Designing a nanobody against an OmpR/PhoB-type domain

The target is an OmpR/PhoB-type domain-containing protein from Enterobacteriaceae, possibly just one domain of it. All structures and outcomes here come from a structural model, so they are plausible predictions that no experiment has checked.

Target sequence: MNKVLFGYYIGPDIQLDIIHKHLINTSGRLKSGKRERIPLRDTKLRLLMYLLAHGDKGVITTQRLMINVWDKYGLRSSAPRLWQVMQDLKLTLSMMGIDDDFISRVDNKGYQVNSAIVTALYCESRLQNLPINDTFSVDESRELHPSL

Starting nanobody: QVQLQESGGGLVQAGGSLRLSCAASGSISNIRTAGWYRQAPGKEREFVAGIASSDDANYADSVKGRFTISRDNAKNTVYLQMNSLKPEDTAVYYCAVSSGTPDDDDDDDFEDPYYWGQGTQVTVSS

A model of the two together, with the target as the first chain:
Amino acid sequence: MNKVLFGYYIGPDIQLDIIHKHLINTSGRLKSGKRERIPLRDTKLRLLMYLLAHGDKGVITTQRLMINVWDKYGLRSSAPRLWQVMQDLKLTLSMMGIDDDFISRVDNKGYQVNSAIVTALYCESRLQNLPINDTFSVDESRELHPSL
Amino acid sequence: QVQLQESGGGLVQAGGSLRLSCAASGSISNIRTAGWYRQAPGKEREFVAGIASSDDANYADSVKGRFTISRDNAKNTVYLQMNSLKPEDTAVYYCAVSSGTPDDDDDDDFEDPYYWGQGTQVTVSS
């Protein structure tokens, strides 16, 4: 049974498209001052994906974030740099309409995520067992998105 | 032209207090974070404290509980209240801001502060 992660839903109306590296507002209407679509650069994308993937397991430590977002990619990390990129990410999420309490700092430990509004999005690919990412092809009739 | 002007430095005895101010002039309309860095002689510049547009603050471990950063948006000014000062706090303190919106960022993962002040000396004597 092969499931391929292609995105996340962040309620009420935001979708992360990891293939095209965008946050997308799916509501069909934008409130004043909010963006329909914002691209994510690699480090902010990795940070967001790590938070979404591990947020249901409690507080994510600063050390785990520095290792998994920077160190494993050959980049230098520091707690101030993590903090600054986190503030940029939170501002990006706010521009999409996601409340500031979606990601909360837990002093001296790390960050926690309101995982109750997060849903991982998978393609079912039992018939597509390819070593490349061909399974990320969009099929509008197969994926029932909650864009309503 | 954007300029940052620090004030409030000086000589103080250990255990004493100082309040640093950083007034911005010019157009810093898109501040993501603002903060303070310090550099002691022969050492690299190090982060001291930062404050985001949301008022979320971050502190170096060496100053937590002793220093408080704040901002006054109406005056375009950032403050650093420094209490329980120690001789190892002796340094030149620099105000710095990072500006721009997140979707304007074409750089890699590296985000240095974009504007810097000229620095103010803080000296803590025993």

Numbering runs sequentially along each chain, with no antibody scheme. The nanobody sits against a helical stretch of the target, from P80 to M95. In CDR1, R32 forms a salt bridge with target D88, and T33 rests on target W83. CDR2 meets target W83, Q87 and R105, while the acidic CDR3 reaches target K44, R81 and L91. Each variant is compared with the parent sequence, the best design so far.

Variant 1. Binder D112, in CDR3, has no steady contact with the target. What does D112G do? Result: The variant outperforms the parent sequence in silico and replaces it. G112 only grazes target Q84, so the gain may come from shedding an unpaired charge in an already acidic loop.

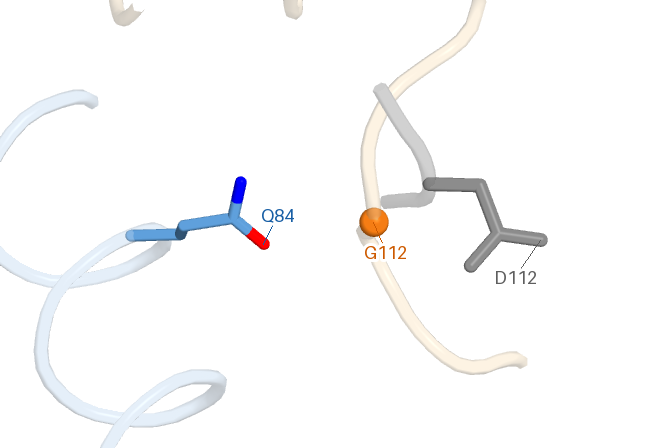
D112G beside target Q84, with the old side chain in gray, the new one in orange and target residues in blue. Only one of the repeated predictions is pictured each time, with dashes for its possible hydrogen bonds; the discussion ignores those that don't recur across predictions.

Variant 2. Binder G50, in CDR2, lightly brushes target W83. How does G50M fare? Result: It is far inferior by the score and is dropped. The model finds no reliable pose, perhaps because a side chain here crowds the tryptophan.

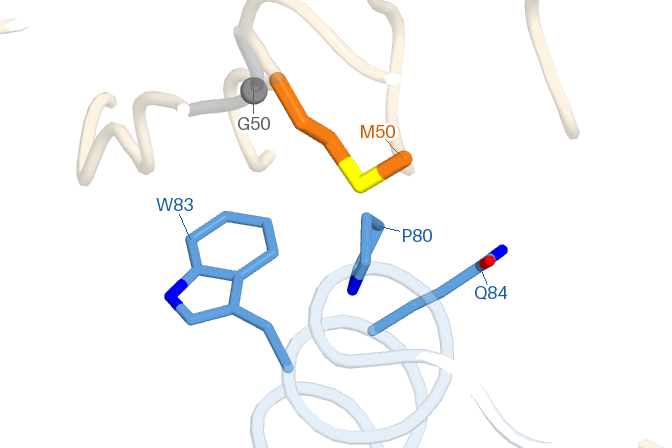
G50M with target P80, W83 and Q84.

Variant 3. Binder D105, in CDR3, forms a salt bridge with target K44 and a backbone hydrogen bond to R41, but lies near the like-charged D88. What follows from D105Y? Result: The computed outcome is essentially unchanged, and the parent sequence stays. Y105 makes no lasting contact, so the lost attraction and the relieved repulsion may cancel.

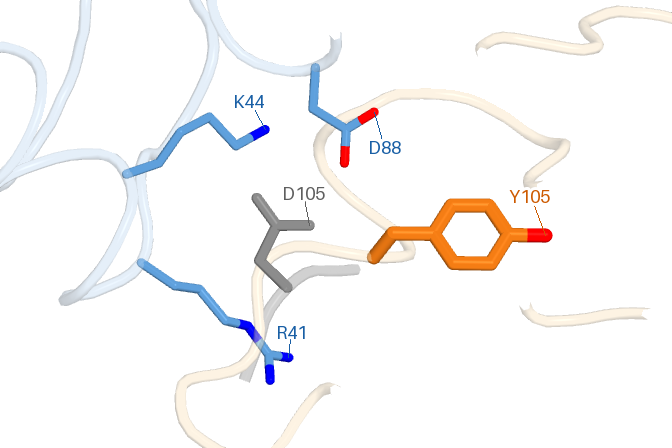
D105Y with target R41, K44 and D88.

Variant 4. Binder T33, in CDR1, now packs against target W83 and Q87. What is the effect of T33I? Result: The edit is predicted to stabilize the complex and is kept. I33 lies against target W83 and Q84. Isoleucine keeps threonine's branched shape but is wholly nonpolar, which probably suits the aromatic ring.

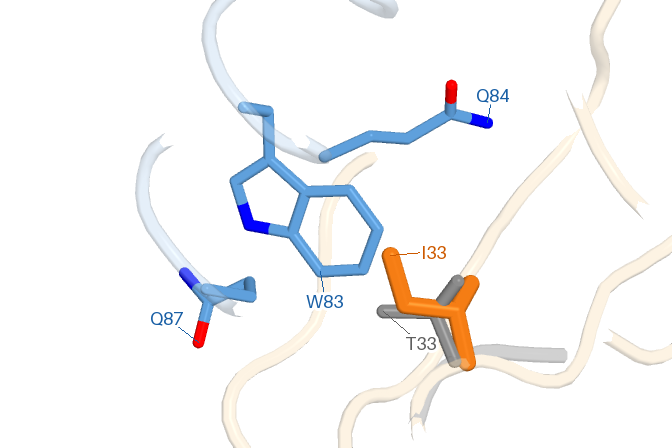
T33I with target W83, Q84 and Q87.

Variant 5. Binder G50 still just skims target W83. What happens with G50I? Result: The variant underperforms badly in silico, yielding no trustworthy pose. The side chain accepted at position 33 seems to have no room here.

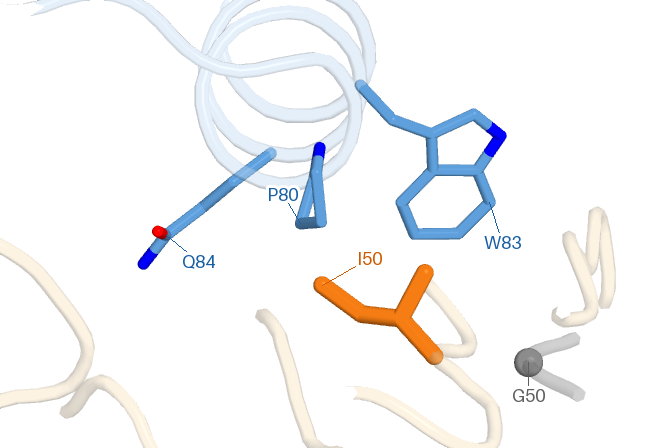
G50I with target P80, W83 and Q84.

Variant 6. Threonine is smaller and more polar than isoleucine. How does G50T do at the same spot by target W83? Result: It too is far inferior by the score, and its placement is uncertain. Even a modest side chain may be too much, or the binder's backbone may need glycine's freedom.

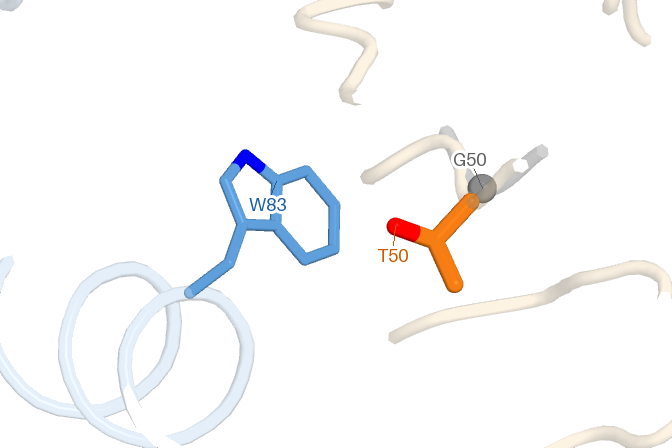
G50T with target W83.

Variant 7. Binder R32 pairs with target D88 and packs against L91. Binder D56, in CDR2, hydrogen-bonds to target W83 and Q87 and pairs with R105, while D103, in CDR3, pairs with target R35. What does R32E/D56R/D103E do? Result: The set is predicted to destabilize the complex severely and is discarded. No convincing pose emerges. The charge reversals would turn salt bridges into repulsions, a likely cause, though no single edit can be blamed.

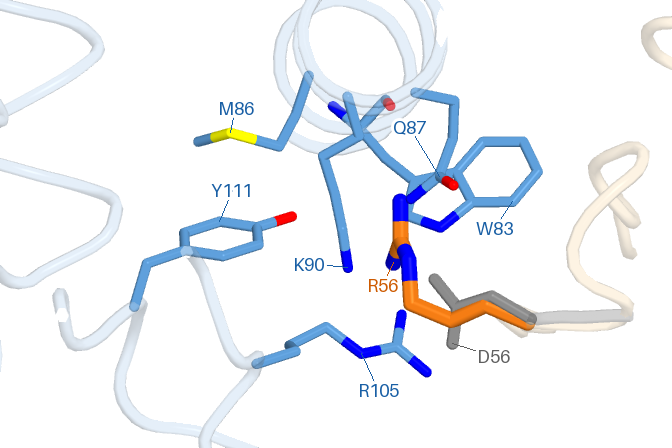
D56R, laid onto the earlier design's pose, with target W83, M86, Q87, K90, R105 and Y111.

Variant 8. Binder G50 borders target W83. In CDR3, F110 now packs against target V85 and D88, and P113 grazes target Q84. How does G50R/F110R/P113L compare? Result: It falls far below the parent sequence by the score and cannot be placed with confidence. Losing G50 could suffice, given the earlier variants, so little is learned about the other edits.

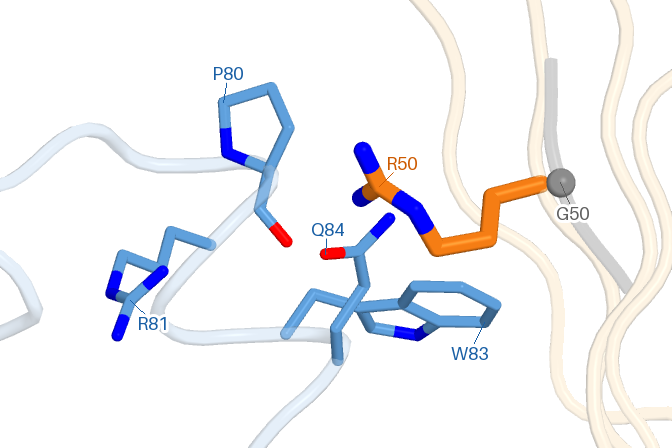
G50R, laid onto the earlier design's pose, with target P80, R81, W83 and Q84.

Variant 9. Binder D56 links target W83, Q87 and R105. What comes of D56Y alone? Result: In silico, the variant underperforms by a wide margin, with no dependable pose. Tyrosine, like arginine, is bulky and lacks a negative charge, so this polar cluster appears to need a compact acid.

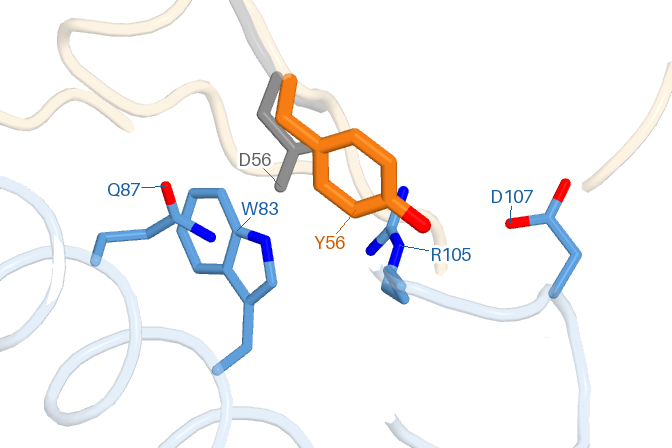
D56Y, laid onto the earlier design's pose, with target W83, Q87, R105 and D107.

Variant 10. Binder F110 rests on target V85 and D88. What does F110P change? Result: The variant is superior by the score and becomes the parent sequence. P110 lies against target R76, binder D108 reaches target L75, and binder D109 gains a backbone hydrogen bond to target R81. Other contacts go, including binder E111's salt bridge with that arginine. Proline restricts the backbone and may favor a better-fitting loop shape.

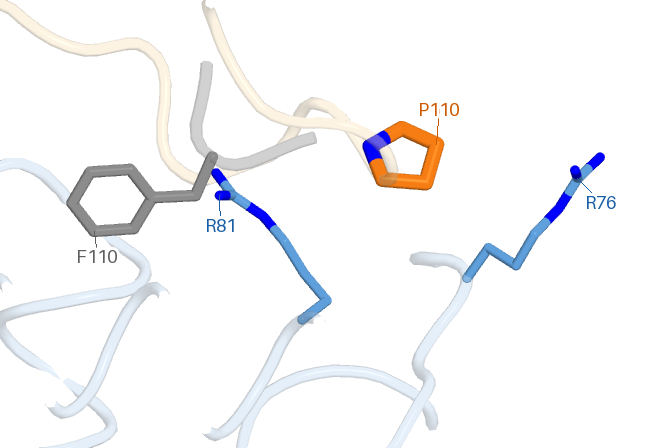
F110P with target R76 and R81, the old binder laid onto the new pose.

Variant 11. Binder P102, in CDR3, packs against target D88 and L91, and its backbone hydrogen-bonds to target K44. What about P102D? Result: The edit is predicted to destabilize the complex and is not kept. D102 touches target R41 instead, and binder D103 loses its salt bridge with target R35. Proline's compact, rigid ring probably helps seat the loop on the helix.

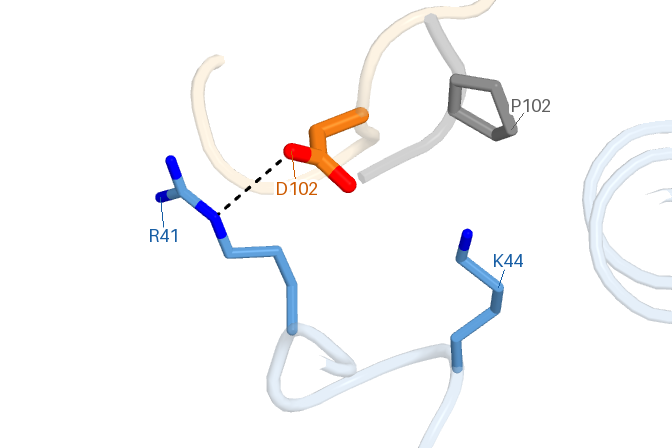
P102D with target R41 and K44, the old binder laid onto the new pose.

Variant 12. In CDR2, binder S53 has no steady contact and N58 lies against target W83. In CDR3, G112 now brushes target R81. How does S53L/N58L/G112P fare? Result: It outperforms the parent sequence in silico, and all three edits carry forward. L53 packs against target L91, L58 against target P80 and W83, and P112 against target R81 and Q84. The added nonpolar contact plausibly outweighs some lost CDR3 hydrogen bonds, but the credit belongs to the set.

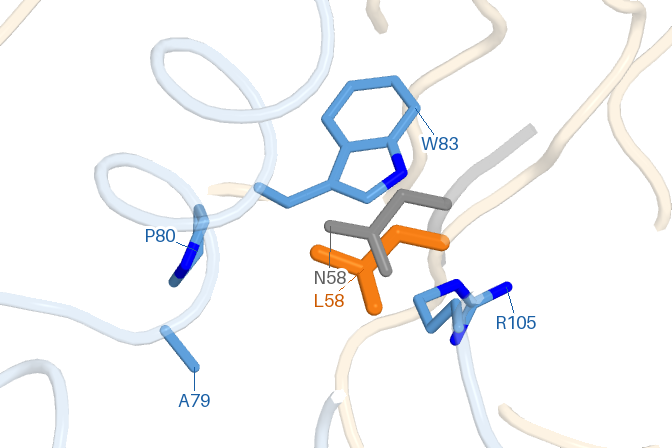
N58L with target A79, P80, W83 and R105.

Variant 13. Binder D103 pairs with target R35, P110 now only skims target R81, and Y114, also in CDR3, hydrogen-bonds to target Q84. What does D103E/P110L/Y114V do? Result: The variant is inferior by the score and is set aside. E103 keeps the salt bridge and L110 makes a backbone hydrogen bond to target R81, but V114 has no steady contact. Packing against target P80, L91 and M95 also thins elsewhere. These losses may explain the drop, though the edits cannot be separated.

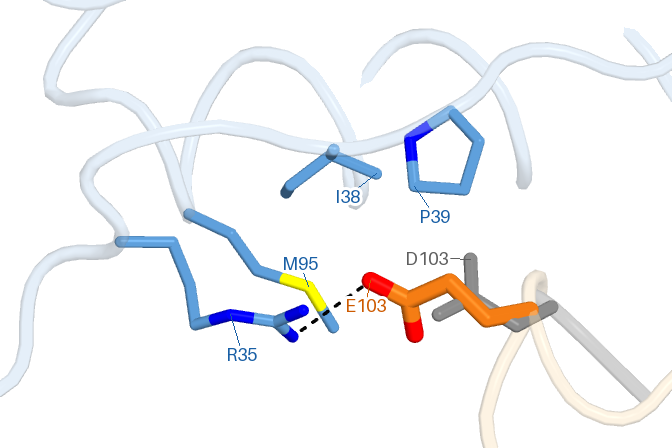
D103E with target R35, I38, P39 and M95.

Variant 14. Binder P110 makes only glancing contact with target R81. What is the effect of P110Y? Result: It underperforms in silico, so proline stays. Y110 packs against target Q84 and V85, but binder D107 loses its salt bridge with target K44, and binder D108 approaches the like-charged target D42. Loop shape seems to matter more here than direct contact.

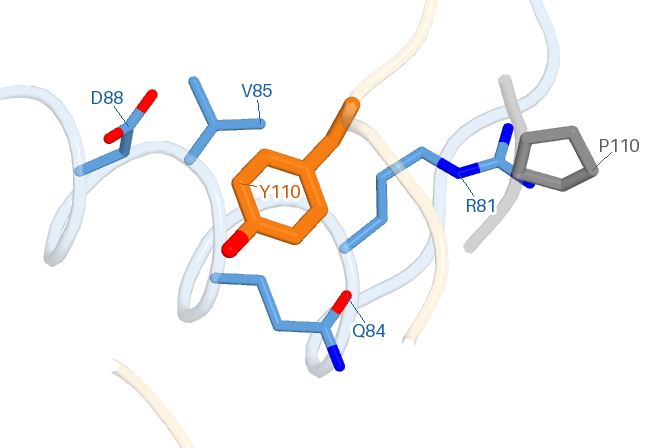
P110Y with target R81, Q84, V85 and D88, the old binder laid onto the new pose.

Variant 15. Binder P102 now rests on target D88, L91 and M95. What follows from P102Y? Result: The model predicts a destabilized complex, and the parent sequence stands. Y102 finds no lasting contact, and binder D106 loses its backbone hydrogen bond to target R81. As with aspartate, replacing the proline appears to unseat this part of the loop.

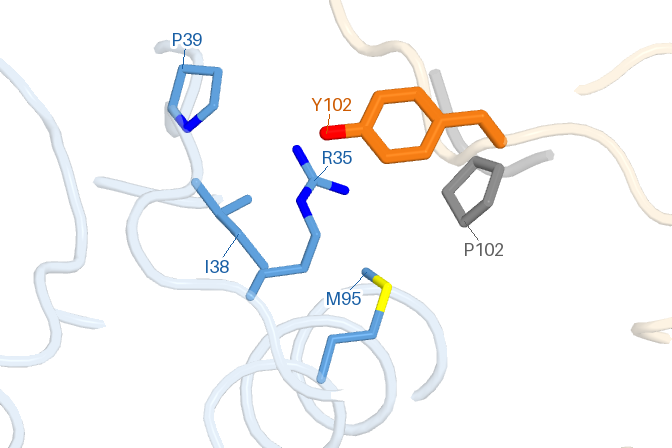
P102Y with target R35, I38, P39 and M95.

The best design overall is variant 12, which carries T33I/S53L/N58L/F110P/D112P relative to the start. It is far superior to the starting nanobody by the score, and its interface is predicted with confidence.

Final nanobody: QVQLQESGGGLVQAGGSLRLSCAASGSISNIRIAGWYRQAPGKEREFVAGIALSDDALYADSVKGRFTISRDNAKNTVYLQMNSLKPEDTAVYYCAVSSGTPDDDDDDDPEPPYYWGQGTQVTVSS

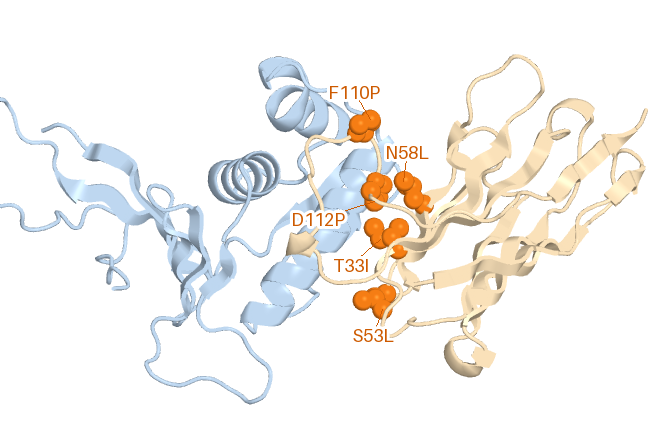
The whole final complex, with the target in pale blue, the binder in pale orange and side chains that differ from the start as orange spheres.

Against this target, the predictions favor nonpolar cover over P80, W83 and L91, supplied by binder I33, F47, A52, L53 and L58, with the leucines supported only as part of a set. They favor glycine at binder position 50 and aspartate at 56, where it joins target W83, Q87 and R105. The best design also keeps binder R32 paired with target D88, and binder D103 and D107 with target R35 and K44. In CDR3, the predictions prefer proline at 102 and 110 and an uncharged glycine or proline at 112, while 105 tolerates tyrosine. They argue against adding a side chain at 50, putting bulky or positive residues at 56, and trading the prolines at 102 and 110 for larger residues.